# Designing a minibinder against a NIPSNAP family protein

The target is a NIPSNAP family protein, or possibly one domain of it, from the Terrabacteria group. The binder is a 78-residue minibinder.

Target sequence: MVYELRVYRCMPGRKADVLTRFRDHTMGFFRKHGIHVVGFWETAVGELDELTYITRYESWEDREKKWGAFQADPEWHRVREKSHERGWLVEHIRTALLTATDFSPKV

Starting binder sequence: SSIEDRDVVSSDNGTQEELEELLKELLNDPEYELSSINPLGDYLIVIFEHKRKGIDVVVVFVREGDEWRLRSISVNRA

A model of the two together, with the target as the first chain:
């Protein structure tokens, strides 16, 4: 199993739009492309304009296949372009690939 | 930037020349910073992050014998 952490730092005033796009569109594309989500979190104390999520894949090759198909999906491109017509939503993405320790709970 | 308008270029949908040119463009673009270089199995995974936009670029090399071959570059954006 390989996990991918993505931390979005949203542009000022755009976090609600980011959350709405995930709720109304992105989760559907994740399901369409077989992308398992461990969870979505907002920062409660700390950097307030953040959305954090973790996806799970069987391997790096599985991640390349599924995430690649999602990123290349023309219907996703249309949704993404529409969401950016009044400016960028996300200022920065921090990305990390993670593997579980042998003592980690199953997720 | 021409990088931010790209998607995935890989050995399956592009040439080694296209991959090498895109990598050159990435390495010469001051808006992208190297974030990490780490092995994962037979891959070497290199992540660049855009300084001001939600864009990350993942560059993947694969081990072939005693050498690394550039396998793919994926431009990921929010």
């Amino acid at each position: 199993m390989v996990y991918e952490l993505r931390v979005y730092r949203c542009m000022p005033g755009r976090k609600a739009d980011v959350l709405t796009r995930f709720r109304d569109h992105t989760m559907g594309f994740f399901r369409k492309h077989g992308i398992h989500v461990v969870g979505f979190w907002e920062t409660a104390v700390g950097e307030l304009d953040e959305l954090t999520y973790i996806t799970r894949y069987e391997s790096w090759e599985d991640r390349e296949k599924k995430w690649g198909a999602f990123q290349a999906d023309p219907e996703w491109h249309r949704v993404r372009e529409k969401s950016h017509e009044r400016g960028w939503l996300v200022e920065h993405i921090r990305t990390a690939l993670l593997t579980a320790t042998d003592f980690s709970p199953k997720v | 930037s021409s990088i931010e308008d790209r998607d995935v270029v890989s050995s399956d949908n592009g040439t080694q020349e296209e991959l090498e040119e895109l990598l050159k463009e990435l390495l010469n673009d001051p808006e992208y910073e190297l974030s990490s270089i780490n092995p994962l199995g037979d891959y070497l995974i290199v992540i660049f992050e855009h300084k001001r936009k939600g864009i990350d670029v993942v560059v993947v090399f694969v081990r072939e014998g005693d050498e690394w071959r550039l396998r793919s570059i994926s431009v990921n954006r929010a």

The site spans target helices (including Trp60, Glu61, Glu64 and Trp67), strands (Arg6 and Glu91 to Leu97) and a loop (Trp88 and Val90). All structures and binding effects here come from computation, not measurement. Each mutant is compared with the parent sequence, meaning the best design so far.

## 1. Arg52Asp and Asp56Met

Were the binder to take on Arg52Asp and Asp56Met, the predicted result would be a loss of binding. Binder loop position 52 only grazes the target with either residue. On a binder strand, Asp56 forms a salt bridge with target Arg6, whereas neutral Met56 lies against target Thr95. Backbone hydrogen bonds to target Glu91 and His92 also disappear. The missing charge pair may matter, though neither edit is tested alone.

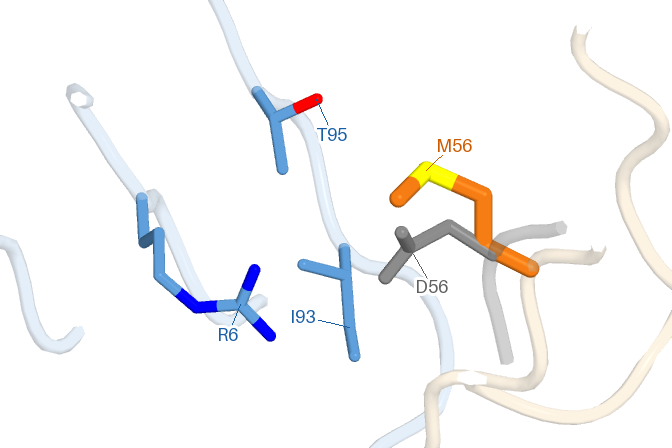
Asp56Met near target Arg6, Ile93 and Thr95, with the old side chain gray, the new one orange and target residues blue. Only one of the repeated predictions is pictured each time, with dashes for its possible hydrogen bonds; the text counts only contacts that most of the models share.

## 2. Asp56Asn and Asn76Thr

Following Asp56Asn and Asn76Thr, the modelled complex shows impaired binding. Asn56 keeps aspartate's shape without its charge, trading the target Arg6 salt bridge for a hydrogen bond to the target Ile93 backbone. Binder Thr76 rests against target Trp67, where asparagine makes a hydrogen bond. Either lost polar contact could be responsible.

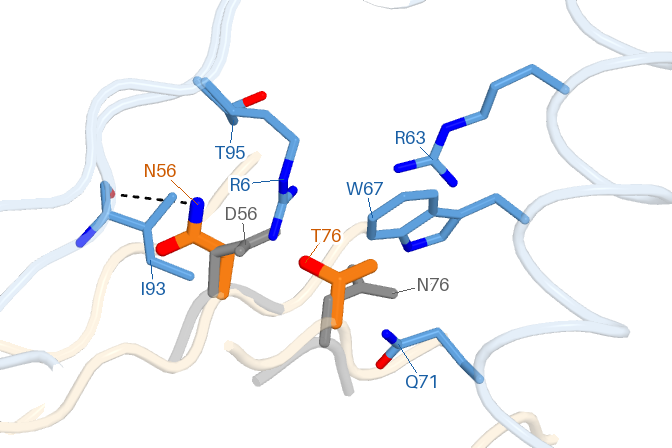
Asp56Asn and Asn76Thr near target Arg6, Arg63, Trp67 and Ile93.

## 3. Glu49Tyr

With Glu49Tyr, predicted binding goes down sharply. Glu49, on a binder strand, lies against target His92 and hydrogen-bonds to it. The mutant cannot be placed reliably on the target, so its contacts are unknown. A bulky aromatic ring may fit poorly where a flexible acid suits the histidine.

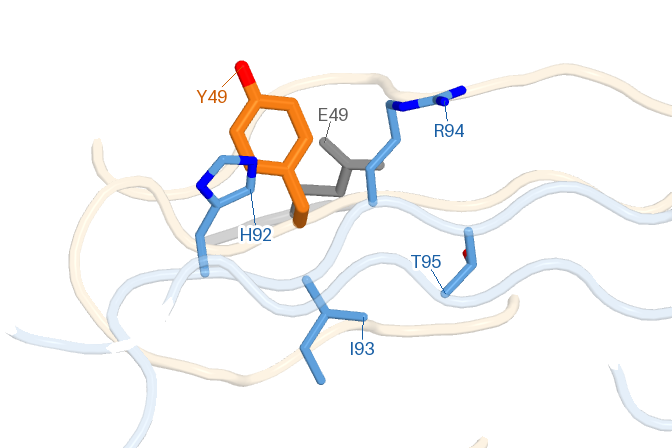
Glu49Tyr beside target His92, Ile93, Arg94 and Thr95.

## 4. Asp7Asn

The Asp7Asn mutant's computed engagement with the target likely remains steady. Binder loop residue Asp7 hydrogen-bonds to target His77, while Asn7 only brushes target Gln71 and Ala72. That bond appears dispensable, and the parent sequence is kept.

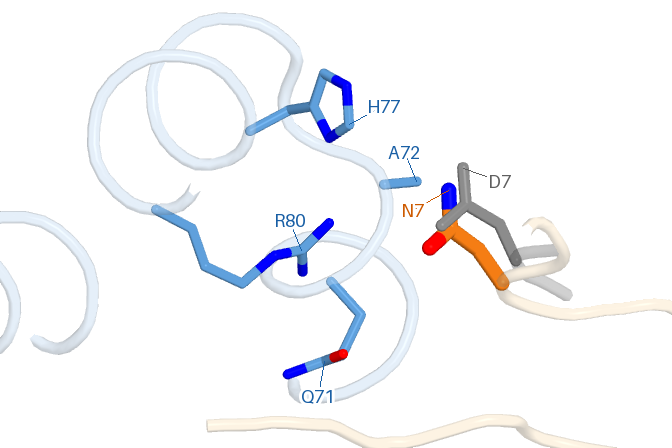
Asp7Asn near target Gln71, Ala72 and His77.

## 5. Tyr43Ala and Ile55Leu

Were the binder to take on Tyr43Ala and Ile55Leu, a large loss of binding would be expected. Binder Tyr43 covers target Trp60 and hydrogen-bonds to target Glu61, while binder Ile55 touches target Trp88. No dependable binding arrangement emerges for the mutant. Alanine is probably too short for tyrosine's roles, but leucine's different branching could also contribute.

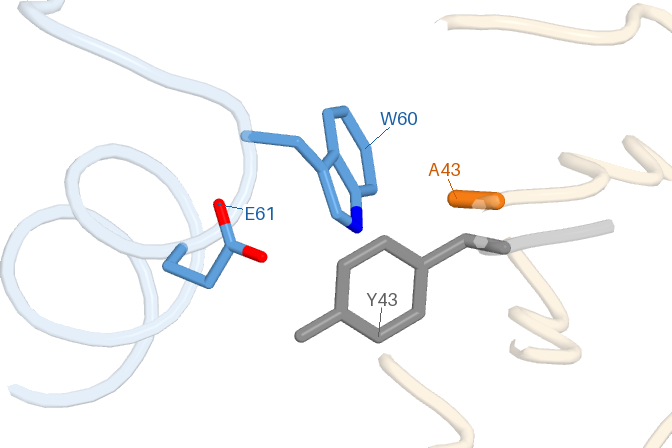
Tyr43Ala beside target Trp60 and Glu61.

## 6. Thr15Ser

Following Thr15Ser, the complex shows essentially unchanged predicted binding. Neither residue makes a lasting target contact from this binder loop, which may be why removing a methyl group matters little. The parent sequence stays.

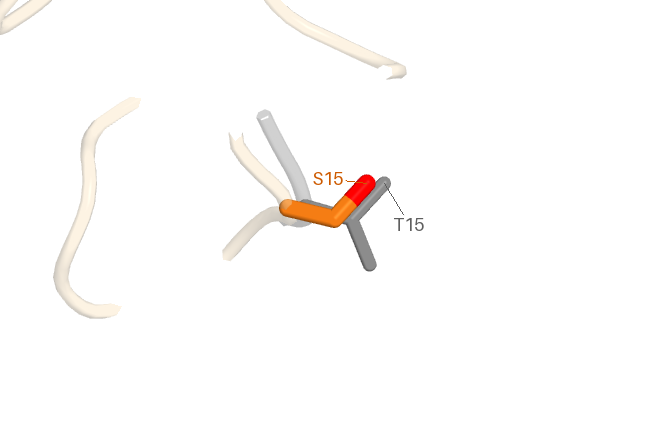
Thr15Ser, with no target residue close enough to draw.

## 7. Gly54Ala and Ser74Lys

What happens to modelled binding with Gly54Ala and Ser74Lys is that it falls steeply. Binder loop residue Gly54 makes a backbone-to-backbone hydrogen bond with target Val90, and binder Ser74 sits at the fringe of target Arg63. The mutant's position on the target is uncertain. Alanine may disfavor a backbone shape that glycine allows, or lysine may repel the arginine.

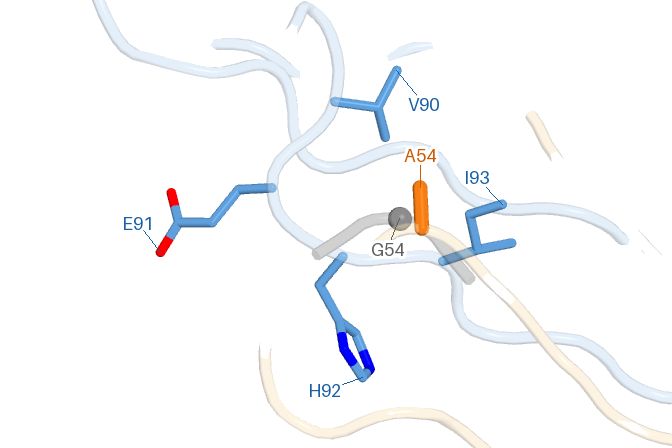
Gly54Ala beside target Val90, Glu91, His92 and Ile93.

## 8. Ile45Phe and Val58Ile

With Ile45Phe and Val58Ile, predicted engagement likely intensifies greatly. These binder strand positions keep their partners: 45 meets target Trp60 and Leu97, and 58 meets Trp60. The larger hydrophobic side chains plausibly fill the space around the tryptophan better, although the credit cannot be divided. Binder Ser74 and Val75 also gain hydrogen bonds to target Arg63 and Gln71, respectively. This mutant becomes the parent sequence.

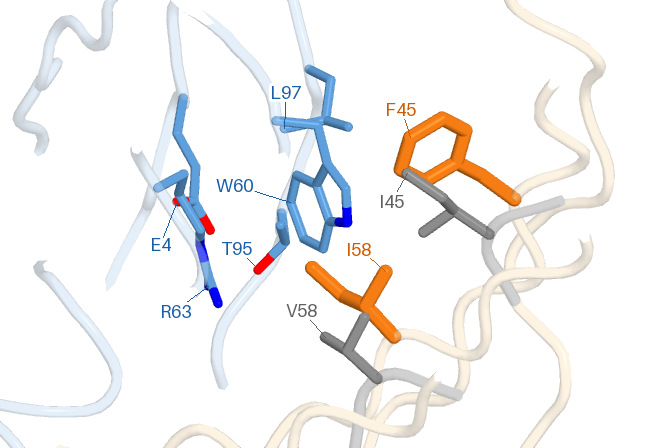
Ile45Phe and Val58Ile near target Trp60, Arg63 and Leu97.

## 9. Phe45Ile and Arg71His

Were the binder to take on Phe45Ile and Arg71His, the computed result would be much weaker binding. Restored Ile45 still touches target Trp60 but lacks phenylalanine's contact with target Leu97. On another binder strand, the shorter, mostly neutral His71 loses arginine's salt bridge to target Glu64. The result fits a preference for phenylalanine without isolating it.

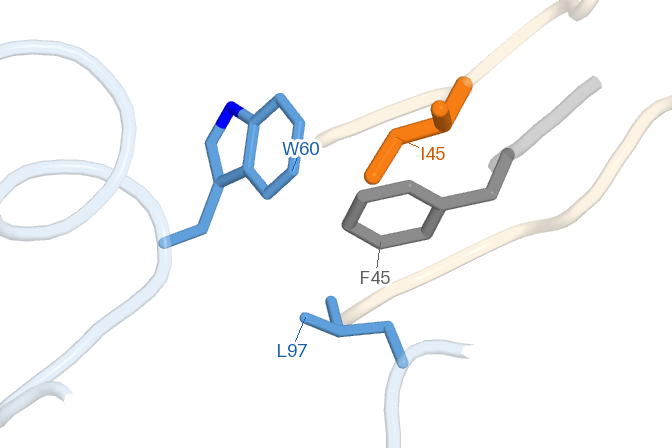
Phe45Ile beside target Trp60 and Leu97.

## 10. Arg52Leu and Arg71Leu

Following Arg52Leu and Arg71Leu, the modelled complex shows severely impaired binding. Binder Leu52 loses arginine's faint contact with target Glu91, and binder Leu71 cannot form the salt bridge with target Glu64. Binder Lys53 and Gly54 also lose their backbone bonds to the target. Hydrophobic side chains may be poor replacements near these acids.

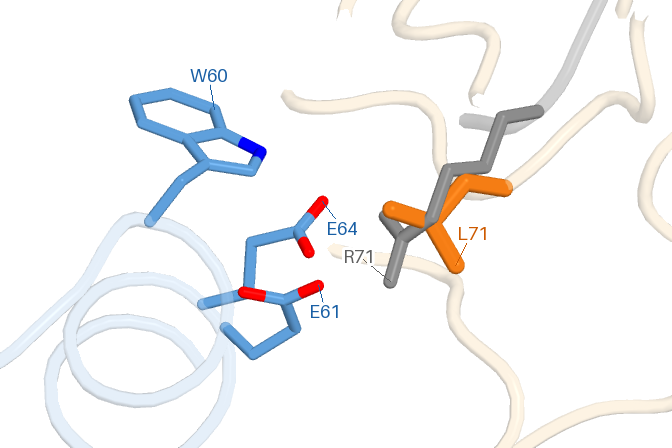
Arg71Leu near target Trp60, Glu61 and Glu64.

## 11. Tyr43Gln and Asn76Asp

With Tyr43Gln and Asn76Asp, binding is predicted to drop substantially. Binder Gln43 hardly reaches target Trp60 and Glu61, both of which tyrosine engages. Binder Asp76 keeps the hydrogen bond to target Trp67 and gains salt bridges with target Arg6 and Arg63, but sits near the like-charged target Glu4. Binder Glu49 also lets go of target His92. The new charge pairs apparently do not offset these costs.

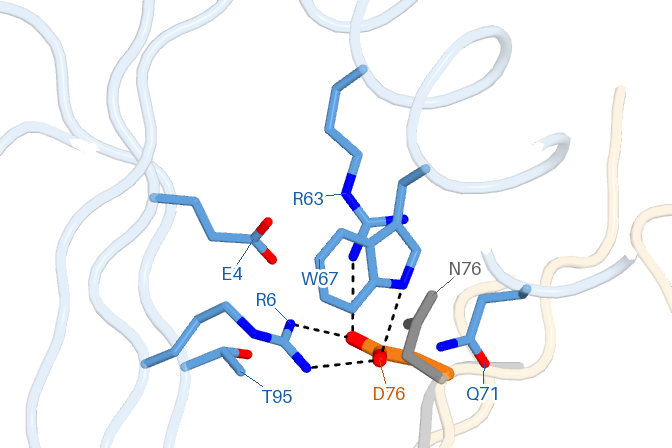
Asn76Asp among target Glu4, Arg6, Arg63 and Trp67.

## 12. Phe45Tyr

The Phe45Tyr mutant's predicted engagement with the target likely fades. The ring still meets target Trp60 and Leu97, but binder Tyr43 loses its contact with Trp60. The only chemical difference is a hydroxyl, which may be costly to bury in this hydrophobic patch or may displace a neighbor.

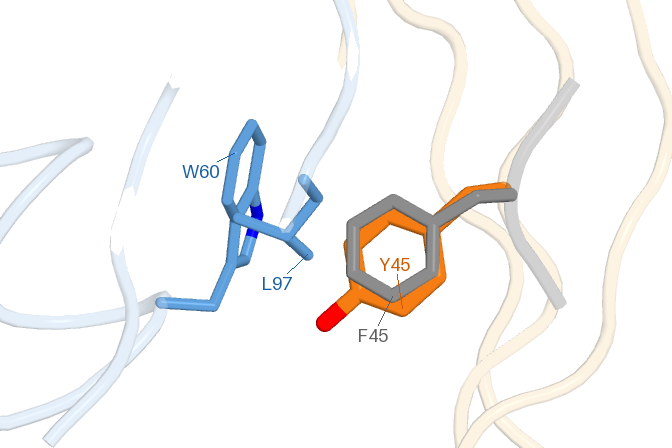
Phe45Tyr against target Trp60 and Leu97.

## 13. Asp7Asn and Tyr43Lys

Were the binder to take on Asp7Asn and Tyr43Lys, the expected result would be an improvement in binding. Binder Asn7 adds a hydrogen bond to target Gln71, which aspartate merely touches in the parent sequence. Binder Lys43 retains contact with target Trp60 and replaces tyrosine's hydrogen bond to target Glu61 with a salt bridge, a natural fit for a long chain with a charged tip.

Asp7Asn alone makes little difference in mutant 4, which points toward lysine, though the parent sequence differs. Binder Arg71 loses its salt bridge to target Glu64, so that pair seems nonessential. Both edits are carried forward.

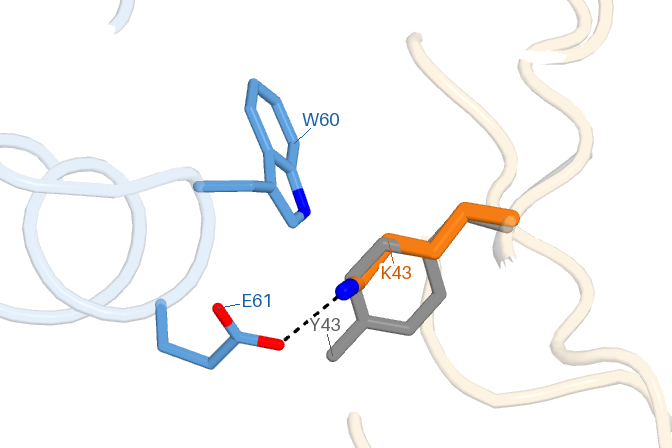
Tyr43Lys beside target Trp60 and Glu61.

## 14. Phe45Met and Lys53Tyr

Following Phe45Met and Lys53Tyr, the complex shows far weaker computed binding. Binder Met45 still touches target Trp60 and Leu97, but without a flat, rigid ring. Binder Tyr53 stays against target Trp88 yet loses lysine's backbone bond to target Glu91. Either change could account for the decline.

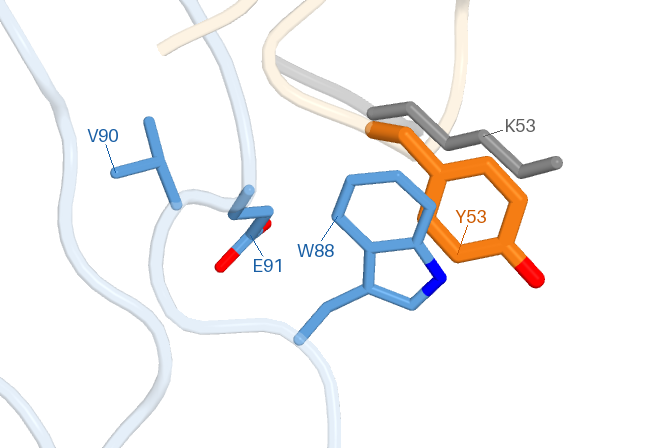
Lys53Tyr near target Trp88, Val90 and Glu91.

## 15. Gly14Ala

What happens to predicted binding with Gly14Ala is that it goes up. Neither residue has a persistent target contact from this binder loop, although binder Asn7 gains one with target Gly68. The contacts offer no clear explanation; alanine may stiffen the loop. This mutant becomes the parent sequence.

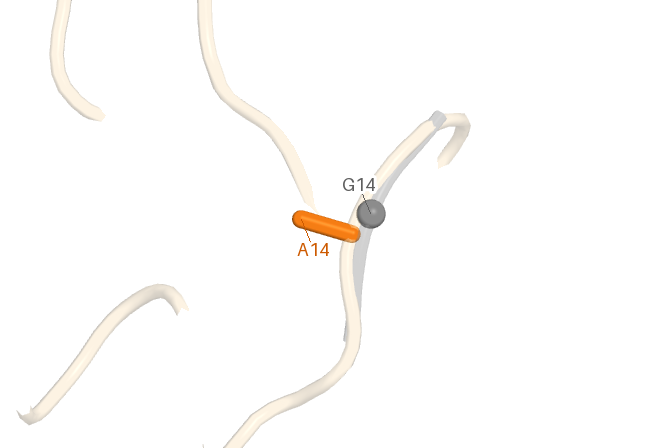
Gly14Ala, with no target residue near enough to show.

## 16. Arg52Met and Val75Leu

With Arg52Met and Val75Leu, modelled engagement likely fades dramatically. Binder Met52 loses the slight contact with target Glu91. Binder Leu75 only skims target Trp67 and lacks valine's backbone bond to target Gln71, while binder Asn7 loses its hydrogen bonds to target Gly68 and Gln71. Valine generally favors strands more than leucine and may hold this segment better, but the arginine edit could also matter.

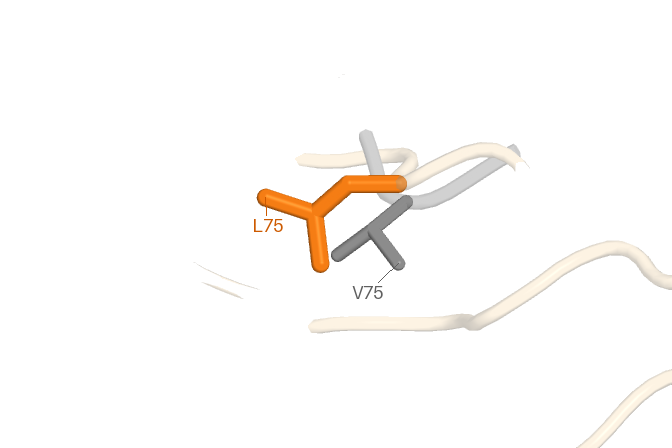
Val75Leu, shown with no target residue in drawing range.

## 17. Lys53Val and Ile58Glu

Were the binder to take on Lys53Val and Ile58Glu, the predicted result would be a major loss of binding. Binder Val53 touches target Trp88 but loses the backbone bond to target Glu91. Binder Glu58 gives up isoleucine's contact with target Trp60 for a salt bridge with target Arg63. A charge at the hydrophobic patch is a plausible cost, alongside the altered loop.

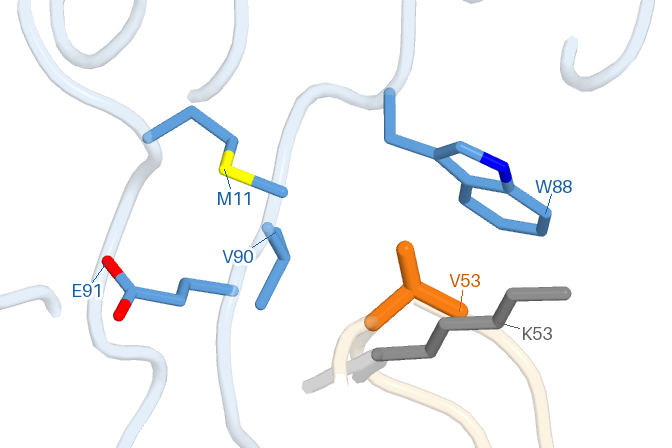
Lys53Val near target Met11, Trp88, Val90 and Glu91.

## 18. Lys53Glu and Asp56Glu

Following Lys53Glu and Asp56Glu, the modelled complex shows greatly impaired binding. Binder Glu53 keeps the target Trp88 contact but, like tyrosine and valine, loses the backbone bond to target Glu91. Binder Glu56 hydrogen-bonds to target Thr95 instead of pairing with target Arg6, suggesting that this salt bridge depends on length as well as charge.

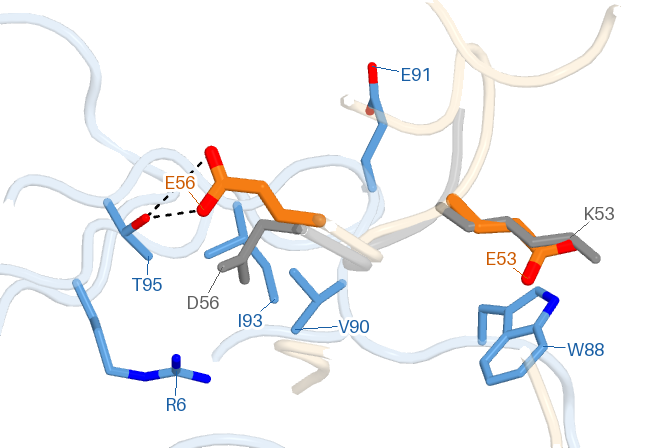
Lys53Glu and Asp56Glu near target Arg6, Trp88, Glu91 and Thr95.

## The final design

The best design is mutant 15, carrying Asp7Asn, Gly14Ala, Tyr43Lys, Ile45Phe and Val58Ile. It is predicted to bind far better than the starting binder, with a confidently modelled interface.

Final binder sequence: SSIEDRNVVSSDNATQEELEELLKELLNDPEYELSSINPLGDKLFVIFEHKRKGIDVIVVFVREGDEWRLRSISVNRA

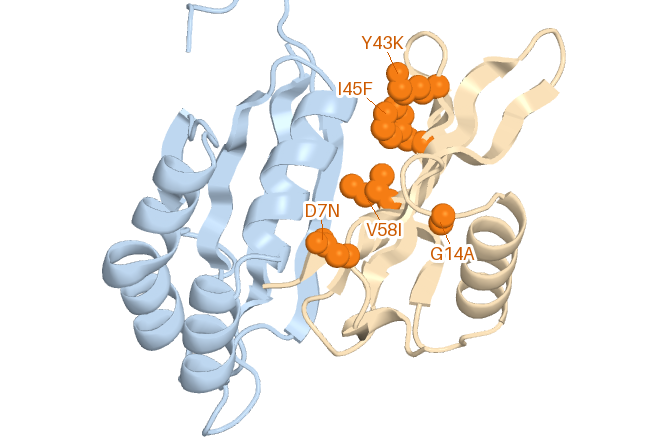
The final complex, with the target pale blue, the binder pale orange and side chains that differ from the start as orange spheres.

## What this target wants from a binder

The predictions favor hydrophobic cover for target Trp60 from binder Phe45, Ile58 and Val60, with Phe45 also reaching target Leu97. Beside this patch, they favor a long, positive side chain at binder position 43 to span target Trp60 and Glu61.

The favored polar contacts pair binder Glu49 with target His92, the short acid Asp56 with target Arg6, and binder Asn76 with target Arg63 and Trp67. Binder Lys53, Gly54 and Val75 supply backbone bonds to target Glu91, Val90 and Gln71, respectively. Away from the interface, alanine is preferred to glycine at binder position 14.

The clearest edits to avoid are Glu49Tyr and Phe45Tyr, each unfavorable alone. Evidence from paired edits also cautions against alanine or glutamine at binder position 43, an acid at 58, and replacing binder Arg52, Lys53, Gly54, Asp56, Arg71, Val75 or Asn76.